Substitutions in an antibody Fv against the peroxide-responsive repressor PerR

The starting design is an antibody Fv modelled against PerR from Eubacteriales. Every structure here, and every gain, loss or tie in binding, comes from computation rather than measurement.

Target sequence: MKYSRQRRLILDIVKSNPVHPTAEWVYQQAREEMPSIGIATVYRNLNALSNIGEIERISSADGIDRFDGNAAEHYHMQCCKCGKLIDLKAKDTAALEELRKVINTTFDVAGEDITVTTTLLRGVCDKCADTKN

Starting design: VH: EVQLQESGPSLVKPSQTLSLTCSVTGDSITYHYWSWIRKFPGNKLEYMGYINPNGKTYYHPSLKSRISITRDTSKNQYYLQLNSVTTEDTATYYCASGFPFVWGAGTTVTVSS VL: DIVLTQSPATLSVTPGDSVSLSCRASQSVDIGLHWYQQKSHESPRLLIKYADDRISGIPSRFSGSGSGTDFTLSINSVETEDFGMYFCQQMEVSPHTFGGGTKLEIK

Computed backbone of the complex, before any changes:
């Protein structure tokens, strides 16, 4: 599907960023190329991209959303010190399948298998662990 | 979870400079727009201005000649200075994150002789 | 400057009533309209962002609607904890502005 100029720019910003940006950060970057773009437009496009699966919207209780350009099934860790959202890599695909089986046997559901789209974990990132104390 | 706490004097004399500090925990000050908002007696809210992730500021035109918003990224704090205050600047001052989506507790500042 | 006009200024209701609060912008703000609640002696709390996106933890009896210039905050079956001030806000056009507020009070 062909995206508008605004939506393409926003998608490129999210996908090119190794940090999972907030809408405000995406807005700041988008204005560098499109100075007249509004924050509501950025927010609408981020939600539209999330709804069709191009990116993942990760919501938190404080109302600050973050966006992951990698929409594949995966796990995230939010650093307790700096707040950065980090992609966790599994040791191998067999390990992920075992985890999925445990999830499906742990919870009492009547329907189909539970599918993990994204999971948020808490921990300390490498940078904050190295600068400890 | 972002938390904000205002600190500074509760009483300032007319013609002096009001200086407030916002201490931020739970996120880096370099990732959001950081705002100052005040609430006057009578429940009127005024958006004073912000500092963005790049350190660029925006000020309400009515305050532009007297306001300064700065930050210290090493302390994860940002600041309000309001020069030449009058009794009309008496208000509760709030710091706020993003599109003032998360508000600090607020600090009441009285401008009086 | 974009003027946000909230109406009514005061809304007196009995718990259990359903109400709608209005915010009208002097020019379009697209979906960039946000709603806050402020109870006595508390700081404002964000209820709804971007016209209709309810914040996690806000009861489902709160909902928002509208775009452009006309926006509504609805409270379905008001509870005693809902009384207080409600403000709308826009940040789409500088300077960023707030509405004058609606006081929701017990009848």
């Amino acid at each position: 599907m062909k995206y508008s100029r605004q939506r393409r720019l926003i998608l490129d910003i999210v996908k090119s960023n190794p940090v999972h940006p907030t809408a405000e950060w995406v807005y700041q970057q988008a204005r560098e190329e499109m100075p007249s773009i509004g924050i509501a437009t950025v927010y609408r496009n981020l939600n539209a991209l999330s709804n069709i699966g191009e990116i993942e919207r990760i919501s938190s209780a404080d109302g600050i959303d973050r966006f992951d350009g990698n929409a594949a099934e995966h796990y995230h860790m939010q650093c307790c010190k700096c707040g950065k959202l980090i992609d966790l890599k599994a040791k191998d695909t067999a390990a992920l399948e075992e985890l999925r089986k445990v999830i499906n046997t742990t919870f009492d559901v009547a329907g189909e298998d539970i599918t993990v789209t994204t999971t948020l974990l808490r921990g300390v990132c490498d940078k904050c662990a190295d600068t400890k104390n | 979870e972002v938390q904000l706490q205002e600190s500074g004097p509760s009483l300032v004399k007319p013609s002096q400079t009001l200086s407030l500090t916002c201490s931020v925990t739970g996120d880096s000050i370099t990732y959001h727009y950081w705002s100052w908002i005040r609430k006057f007696p009578g429940n009127k809210l005024e958006y004073m201005g912000y500092i963005n992730p790049n350190g660029k500021t925006y000020y309400h035109p009515s305050l532009k000649s007297r306001i300064s918003i700065t930050r210290d990224t090493s302390k994860n704090q940002y600041y309000l200075q309001l020069n030449s205050v009058t009794t009309e600047d008496t208000a509760t001052y709030y710091c706020a994150s993003g599109f003032p989506f998360v508000w600090g507790a607020g600090t009441t500042v009285t401008v009086s002789s | 400057d974009i003027v946000l006009t909230q109406s009514p200024a005061t809304l007196s209701v009995t718990p259990g009533d359903s109400v709608s609060l209005s915010c009208r912008a002097s020019q379009s703000v697209d979906i960039g309209l946000h709603w806050y609640q402020q109870k006595s002696h508390e700081s404002p709390r964000l209820l709804i962002k971007y016209a209709d996106d309810r914040i996690s933890g806000i009861p489902s009896r709160f909902s928002g609607s509208g775009s452009g210039t006309d926006f509504t905050l609805s409270i379905n079956s008001v509870e005693t904890e809902d009384f207080g001030m409600y403000f709308c806000q826009q940040m789409e056009v500088s300077p960023h502005t707030f509405g004058g507020g609606t006081k929701l009070e017990i009848k």

Binder residues carry H: for the heavy chain or L: for the light chain, and target residues have no prefix. Numbering is sequential along each chain, with no antibody scheme applied.

The heavy chain meets the helix bearing Glu24, Tyr27 and Gln28, chiefly through H:Tyr33 and H:Phe99, and reaches Ile64 and Arg66 on a target strand. The light chain covers the helical stretch from Ala40 to Arg44, with L:Tyr50 against Tyr43. Salt bridges join L:Asp30 to Arg44, L:Asp53 to Arg57 and L:Lys49 to Asp65. Each mutant is built from and compared with the baseline, the best design so far.

1. With asparagine in place of H:His32 and aspartate in place of H:Asn54, the mutant is predicted to bind worse. In the baseline, the CDR-H1 histidine rests against Ile64 and the CDR-H2 asparagine against Gln28. The mutant has no reliable pose, so its contacts cannot explain the decline. The starting design remains the baseline.

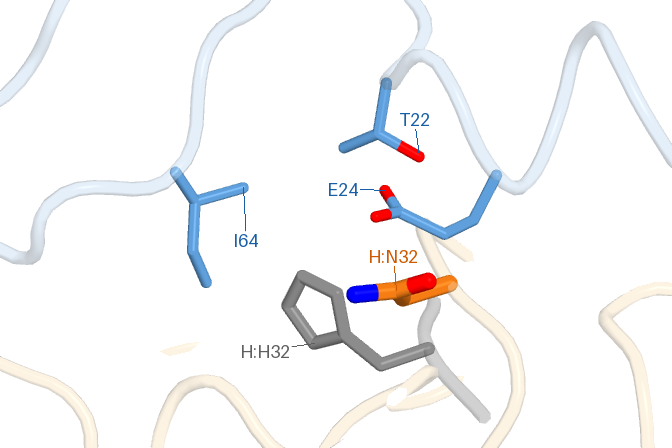
Asparagine in place of H:His32 near Thr22, Glu24 and Ile64, with the old side chain gray, the new one orange and target residues blue. Throughout, dashed lines are the polar contacts of just the one model drawn; the text goes by what most predictions agree on, which may be fewer bonds.

2. Aspartate in place of H:His32, lysine in place of H:Asn54 and leucine in place of L:Met91 make computed binding go down. The CDR-L3 methionine only grazes Ile39 beforehand, and the new complex is too uncertain to interpret. A carboxylate may be a poor neighbour for nonpolar Ile64, but that effect is not isolated. None of the three is kept.

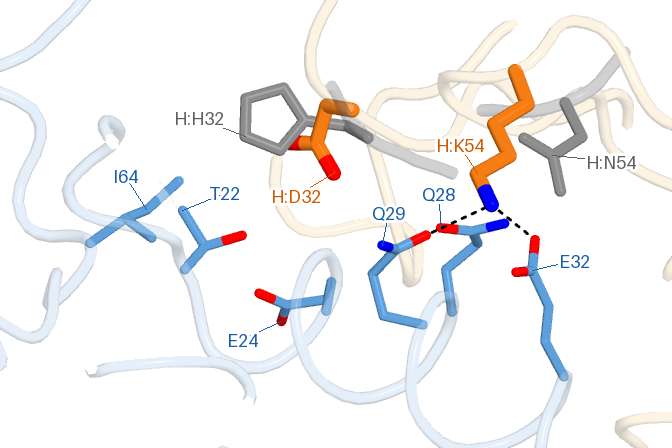
Aspartate in place of H:His32 and lysine in place of H:Asn54, shown with Thr22, Glu24, Gln28, Glu32 and Ile64.

3. The mutant with leucine in place of H:Tyr33 and lysine in place of H:Asn54 is predicted to bind more weakly. The CDR-H1 tyrosine lies against Glu24 and Tyr27 and hydrogen-bonds to Gln28. Leucine lacks a broad, flat ring and may cover this helix less well, although no dependable pose is available and the lysine could contribute. The baseline stands.

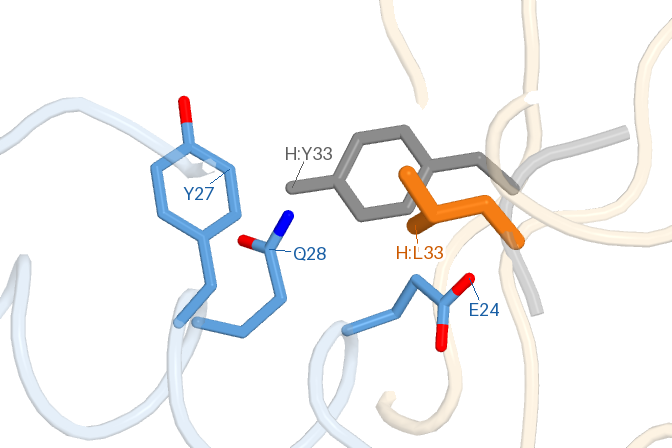
Leucine in place of H:Tyr33, beside Glu24, Tyr27 and Gln28.

4. With leucine in place of H:Asn54 and glutamate in place of L:Asp30, computed binding goes down. The CDR-L1 aspartate sits against Ala40 while pairing with Arg44. Glutamate keeps the charge but adds length, which might spoil that fit; the leucine brings a nonpolar group to polar Gln28. An unresolved pose leaves both explanations open, and both substitutions are dropped.

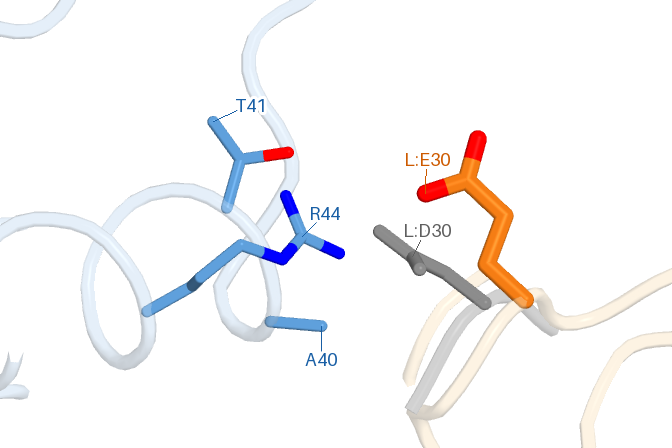
Glutamate in place of L:Asp30, overlaid on the earlier design's pose near Ala40, Thr41 and Arg44.

5. Phenylalanine in place of H:Gly98, glutamine in place of L:Gly32 and asparagine in place of L:Tyr50 give a mutant predicted to bind far worse. The glycines lightly brush Glu24 and Ala40, respectively, and the CDR-L2 tyrosine covers Ala40 and Tyr43. No trustworthy pose emerges. Crowding at the glycine sites and loss of the ring are both plausible causes. The baseline is unchanged.

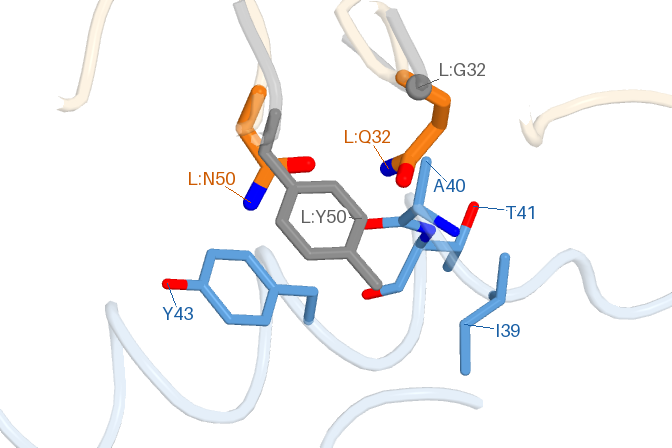
Asparagine in place of L:Tyr50 and glutamine in place of L:Gly32, overlaid on the earlier design's pose with Ile39, Ala40, Thr41 and Tyr43.

6. With phenylalanine in place of H:Tyr33, tyrosine in place of H:Phe101 and alanine in place of L:Gly32, the mutant is predicted to bind far more tightly. H:Phe33 lies against Glu24 and Gln28, giving up the Tyr27 contact and the hydrogen bond to Gln28, which gains H:Tyr50 as a partner. In CDR-H3, H:Phe101 has no persistent contact, whereas H:Tyr101 hydrogen-bonds to Glu24 and leans on Ile64. L:Ala32 just reaches Ile39 and Ala40. Nearby, L:Ile31 meets Ala40, and L:Glu92 loses its packing there but gains a hydrogen bond to the Ile39 backbone. The new hydroxyl suits a carboxylate partner, though the credit belongs to the set. All three enter the baseline.

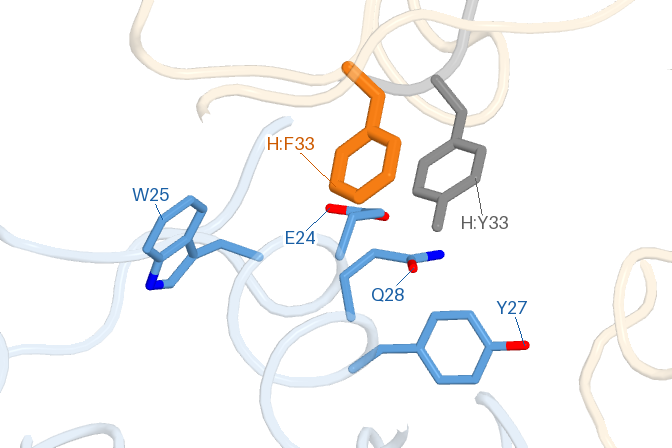
Phenylalanine in place of H:Tyr33, facing Glu24, Trp25, Tyr27 and Gln28.

7. Glycine in place of H:Pro53, histidine in place of L:Tyr50 and leucine in place of L:Ser56 send computed binding sharply down. In the baseline, the proline rests on Trp25, the tyrosine on Ile39 and Tyr43, and the serine skims Ser60 and Ala61. The mutant cannot be placed with confidence. Glycine may loosen CDR-H2, and the smaller, more polar histidine may suit its hydrophobic neighbours poorly. The set is discarded.

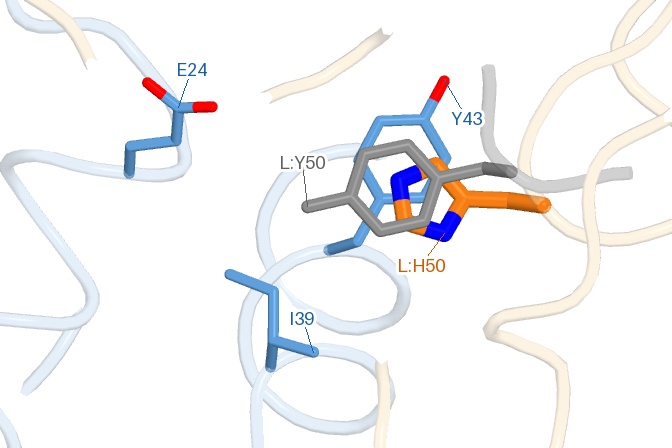
Histidine in place of L:Tyr50, with Glu24, Ile39 and Tyr43.

8. The mutant carrying serine in place of H:Gly26 and phenylalanine in place of L:Asp30 is predicted to bind much more weakly. The glycine has no lasting target contact, while the aspartate pairs with Arg44. Phenylalanine cannot form that salt bridge, a likely cost, but the pose is uncertain and serine could also disturb CDR-H1. Neither is retained.

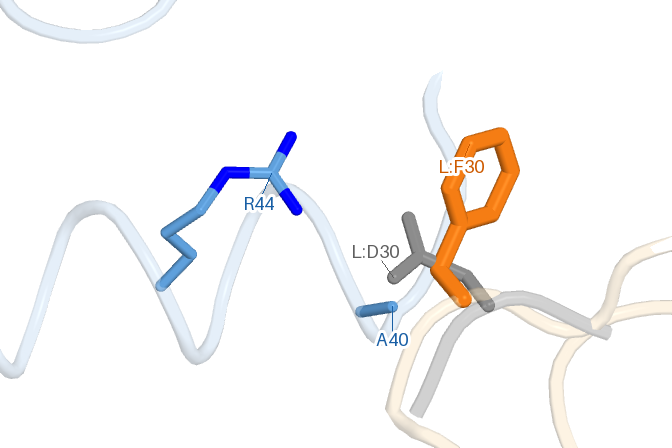
Phenylalanine in place of L:Asp30, next to Ala40 and Arg44.

9. Tryptophan in place of H:Phe33 and leucine in place of L:Met91 leave computed binding about level. Tryptophan covers Glu24 and Gln28 as phenylalanine does, and leucine keeps methionine's contact with Ile39. H:Tyr50 loses its hydrogen bond to Gln28, and L:Glu92 its contacts with Gly38 and the Ile39 backbone. Both sites appear to tolerate a similar side chain, but the baseline stays as it is.

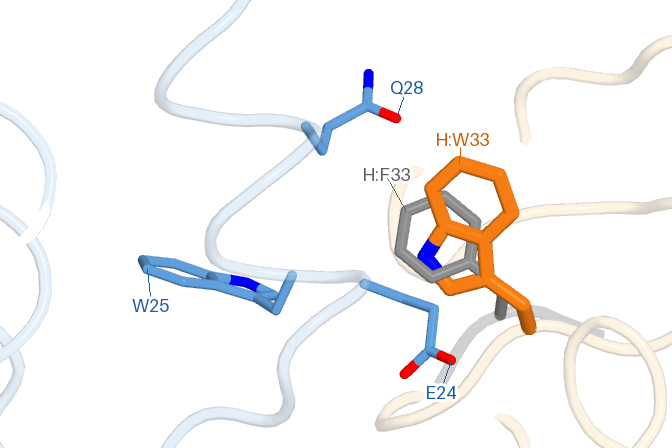
Tryptophan in place of H:Phe33, alongside Glu24, Trp25 and Gln28.

10. With isoleucine in place of L:Asp30 and valine in place of L:Tyr50, the mutant is predicted to bind much worse. It gives up both the charge facing Arg44 and the ring lying against Ile39 and Tyr43, and yields no credible pose. Short branched hydrocarbons probably fill neither role, though their separate costs are unknown. The baseline holds.

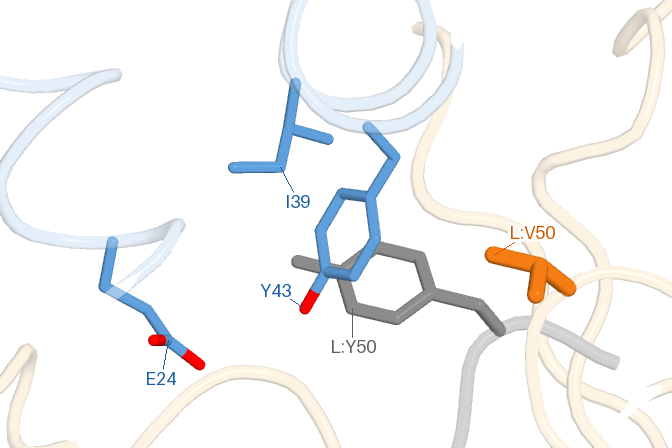
Valine in place of L:Tyr50, near Glu24, Ile39 and Tyr43.

11. With aspartate in place of H:Asn54 and isoleucine in place of L:Met91, computed binding goes up. Position 54 stays peripheral, trading a faint contact with Gln29 for faint ones with Trp25 and Gln28. Isoleucine keeps the Ile39 contact and, being less flexible than methionine, may fit at a lower cost in mobility. H:Ser28 gains a main-chain hydrogen bond with Cys82, while H:Tyr50 loses its bond to Gln28. These small shifts do not clearly explain the gain. Both substitutions are carried forward.

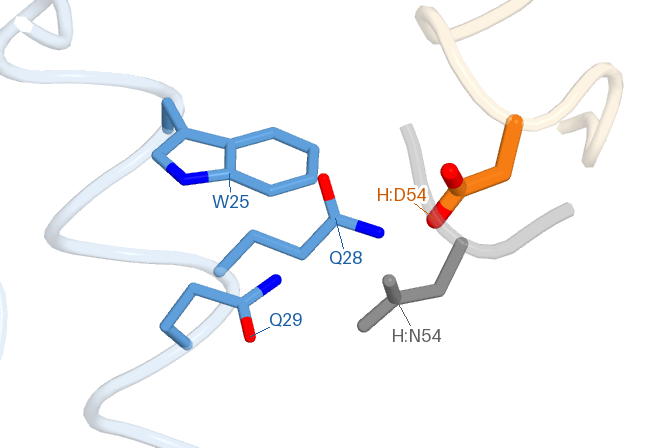
Aspartate in place of H:Asn54, shown with Trp25, Gln28 and Gln29.

12. Valine in place of H:Ile29 and asparagine in place of H:His32 produce a mutant predicted to bind better. Neither side chain at position 29 steadily meets the target. The histidine presses against Thr22 and Ile64, whereas asparagine only brushes these and Arg66. The gains lie next door: H:Tyr31 now rests against Arg66 and hydrogen-bonds to it through its own backbone, and H:Phe33 reaches Trp25. Smaller residues may let CDR-H1 settle more closely. This becomes the baseline, which now includes both substitutions that fared worse in mutant 1, suggesting that their effect depends on the surrounding residues.

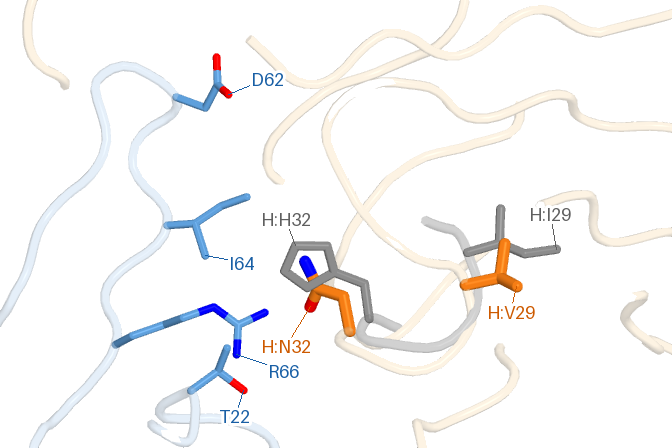
Asparagine in place of H:His32 and valine in place of H:Ile29, with Thr22, Asp62, Ile64 and Arg66.

13. Tryptophan in place of H:Phe33, leucine in place of H:Phe99 and arginine in place of H:Tyr101 take computed binding steeply down. Tryptophan keeps Glu24 but exchanges Trp25 and Gln28 for Tyr27 and Ile39. Leucine preserves the CDR-H3 contacts with Glu24 and Ile39. Arginine, despite its charge, does not pair with Glu24: it hydrogen-bonds to the Gly63 backbone, and tyrosine's contacts with Glu24 and Ile64 vanish. H:Val2 and H:Val102 also let go of Asp62, and H:Asp54 approaches the like-charged Glu32. Since tryptophan is tolerated in mutant 9, suspicion falls more on the CDR-H3 pair. Nothing is adopted.

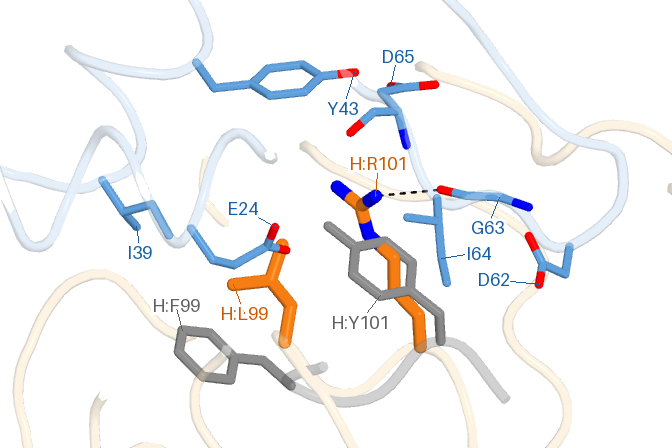
Arginine in place of H:Tyr101 and leucine in place of H:Phe99, among Glu24, Ile39, Gly63 and Ile64.

14. The mutant with proline in place of H:Tyr31, histidine in place of H:Phe33 and lysine in place of H:Tyr50 is predicted to bind far more weakly. H:Tyr31 spans Val19, Arg66, Gly83 and Lys84 and hydrogen-bonds to the Leu85 backbone; proline meets only Trp25. Histidine forms hydrogen bonds to Glu24 and Gln28, but lysine loses the one H:Tyr50 makes to Gln28 in the current baseline. The pose shifts, H:Asp27 pairs with Arg66, and H:Tyr101 loses its bond to Glu24. The new polar contacts apparently cannot repay the lost aromatic ones, and the baseline is kept.

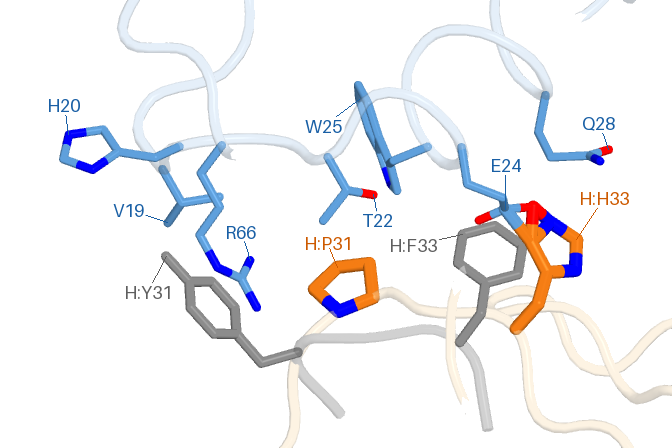
Proline in place of H:Tyr31 and histidine in place of H:Phe33, with Val19, Glu24, Trp25, Gln28 and Arg66.

15. With tryptophan in place of H:Asp27 and isoleucine in place of H:Phe33, the mutant is predicted to bind worse. The aspartate by now only skirts Arg66 and the Cys82 loop, while tryptophan lies against Ile64, Arg66 and Gly83. However, H:Tyr31 loses Arg66, perhaps displaced by the indole. Isoleucine retains Glu24 but not Trp25 or Gln28, and H:Asn52 loses its hydrogen bond to Gln28. A new salt bridge between H:Lys56 and Glu32 does not appear to compensate. Both substitutions are set aside.

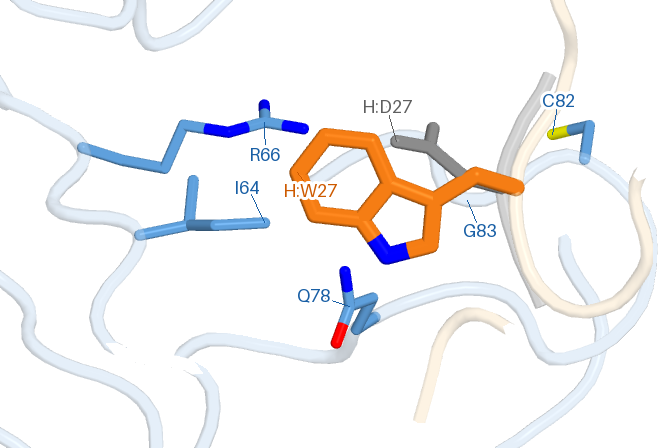
Tryptophan in place of H:Asp27, beside Ile64, Arg66, Cys82 and Gly83.

The best design overall is mutant 12, which has a confidently modelled interface and is predicted to bind far better than the start. Its substituted residues are H:Val29, H:Asn32, H:Phe33, H:Asp54, H:Tyr101, L:Ala32 and L:Ile91.

Final design: VH: EVQLQESGPSLVKPSQTLSLTCSVTGDSVTYNFWSWIRKFPGNKLEYMGYINPDGKTYYHPSLKSRISITRDTSKNQYYLQLNSVTTEDTATYYCASGFPYVWGAGTTVTVSS VL: DIVLTQSPATLSVTPGDSVSLSCRASQSVDIALHWYQQKSHESPRLLIKYADDRISGIPSRFSGSGSGTDFTLSINSVETEDFGMYFCQQIEVSPHTFGGGTKLEIK

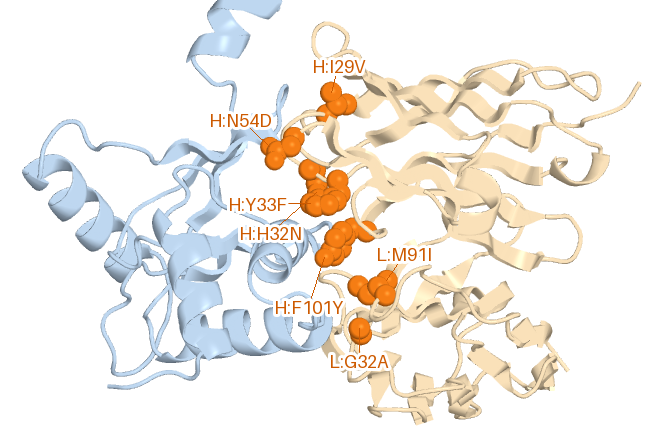
The whole final complex, with the target pale blue, the binder pale orange and side chains that differ from the start as orange spheres.

For this target, the predictions favor an interface carried by aromatic rings: H:Phe33 across Glu24, Trp25 and Gln28; H:Tyr101 bonding to Glu24 beside Ile64; H:Tyr31 across Val19, Arg66 and Lys84; and L:Tyr50 against Tyr43. Ile39 takes hydrophobic partners, H:Phe99 and L:Ile91, and Gln28 takes hydrogen bonds from H:Tyr50 and H:Asn52. L:Asp30 supplies a short acid for Arg44, while the untested L:Asp53 and L:Lys49 complement Arg57 and Asp65. The favored design also has modest side chains at heavy positions 29 and 32 and aspartate at 54.

The predictions argue against replacing those rings with aliphatic or more polar groups, changing L:Asp30, or adding bulk at H:Gly98 and light position 32. Every mutant combines substitutions, so these preferences are inferred from groups of changes.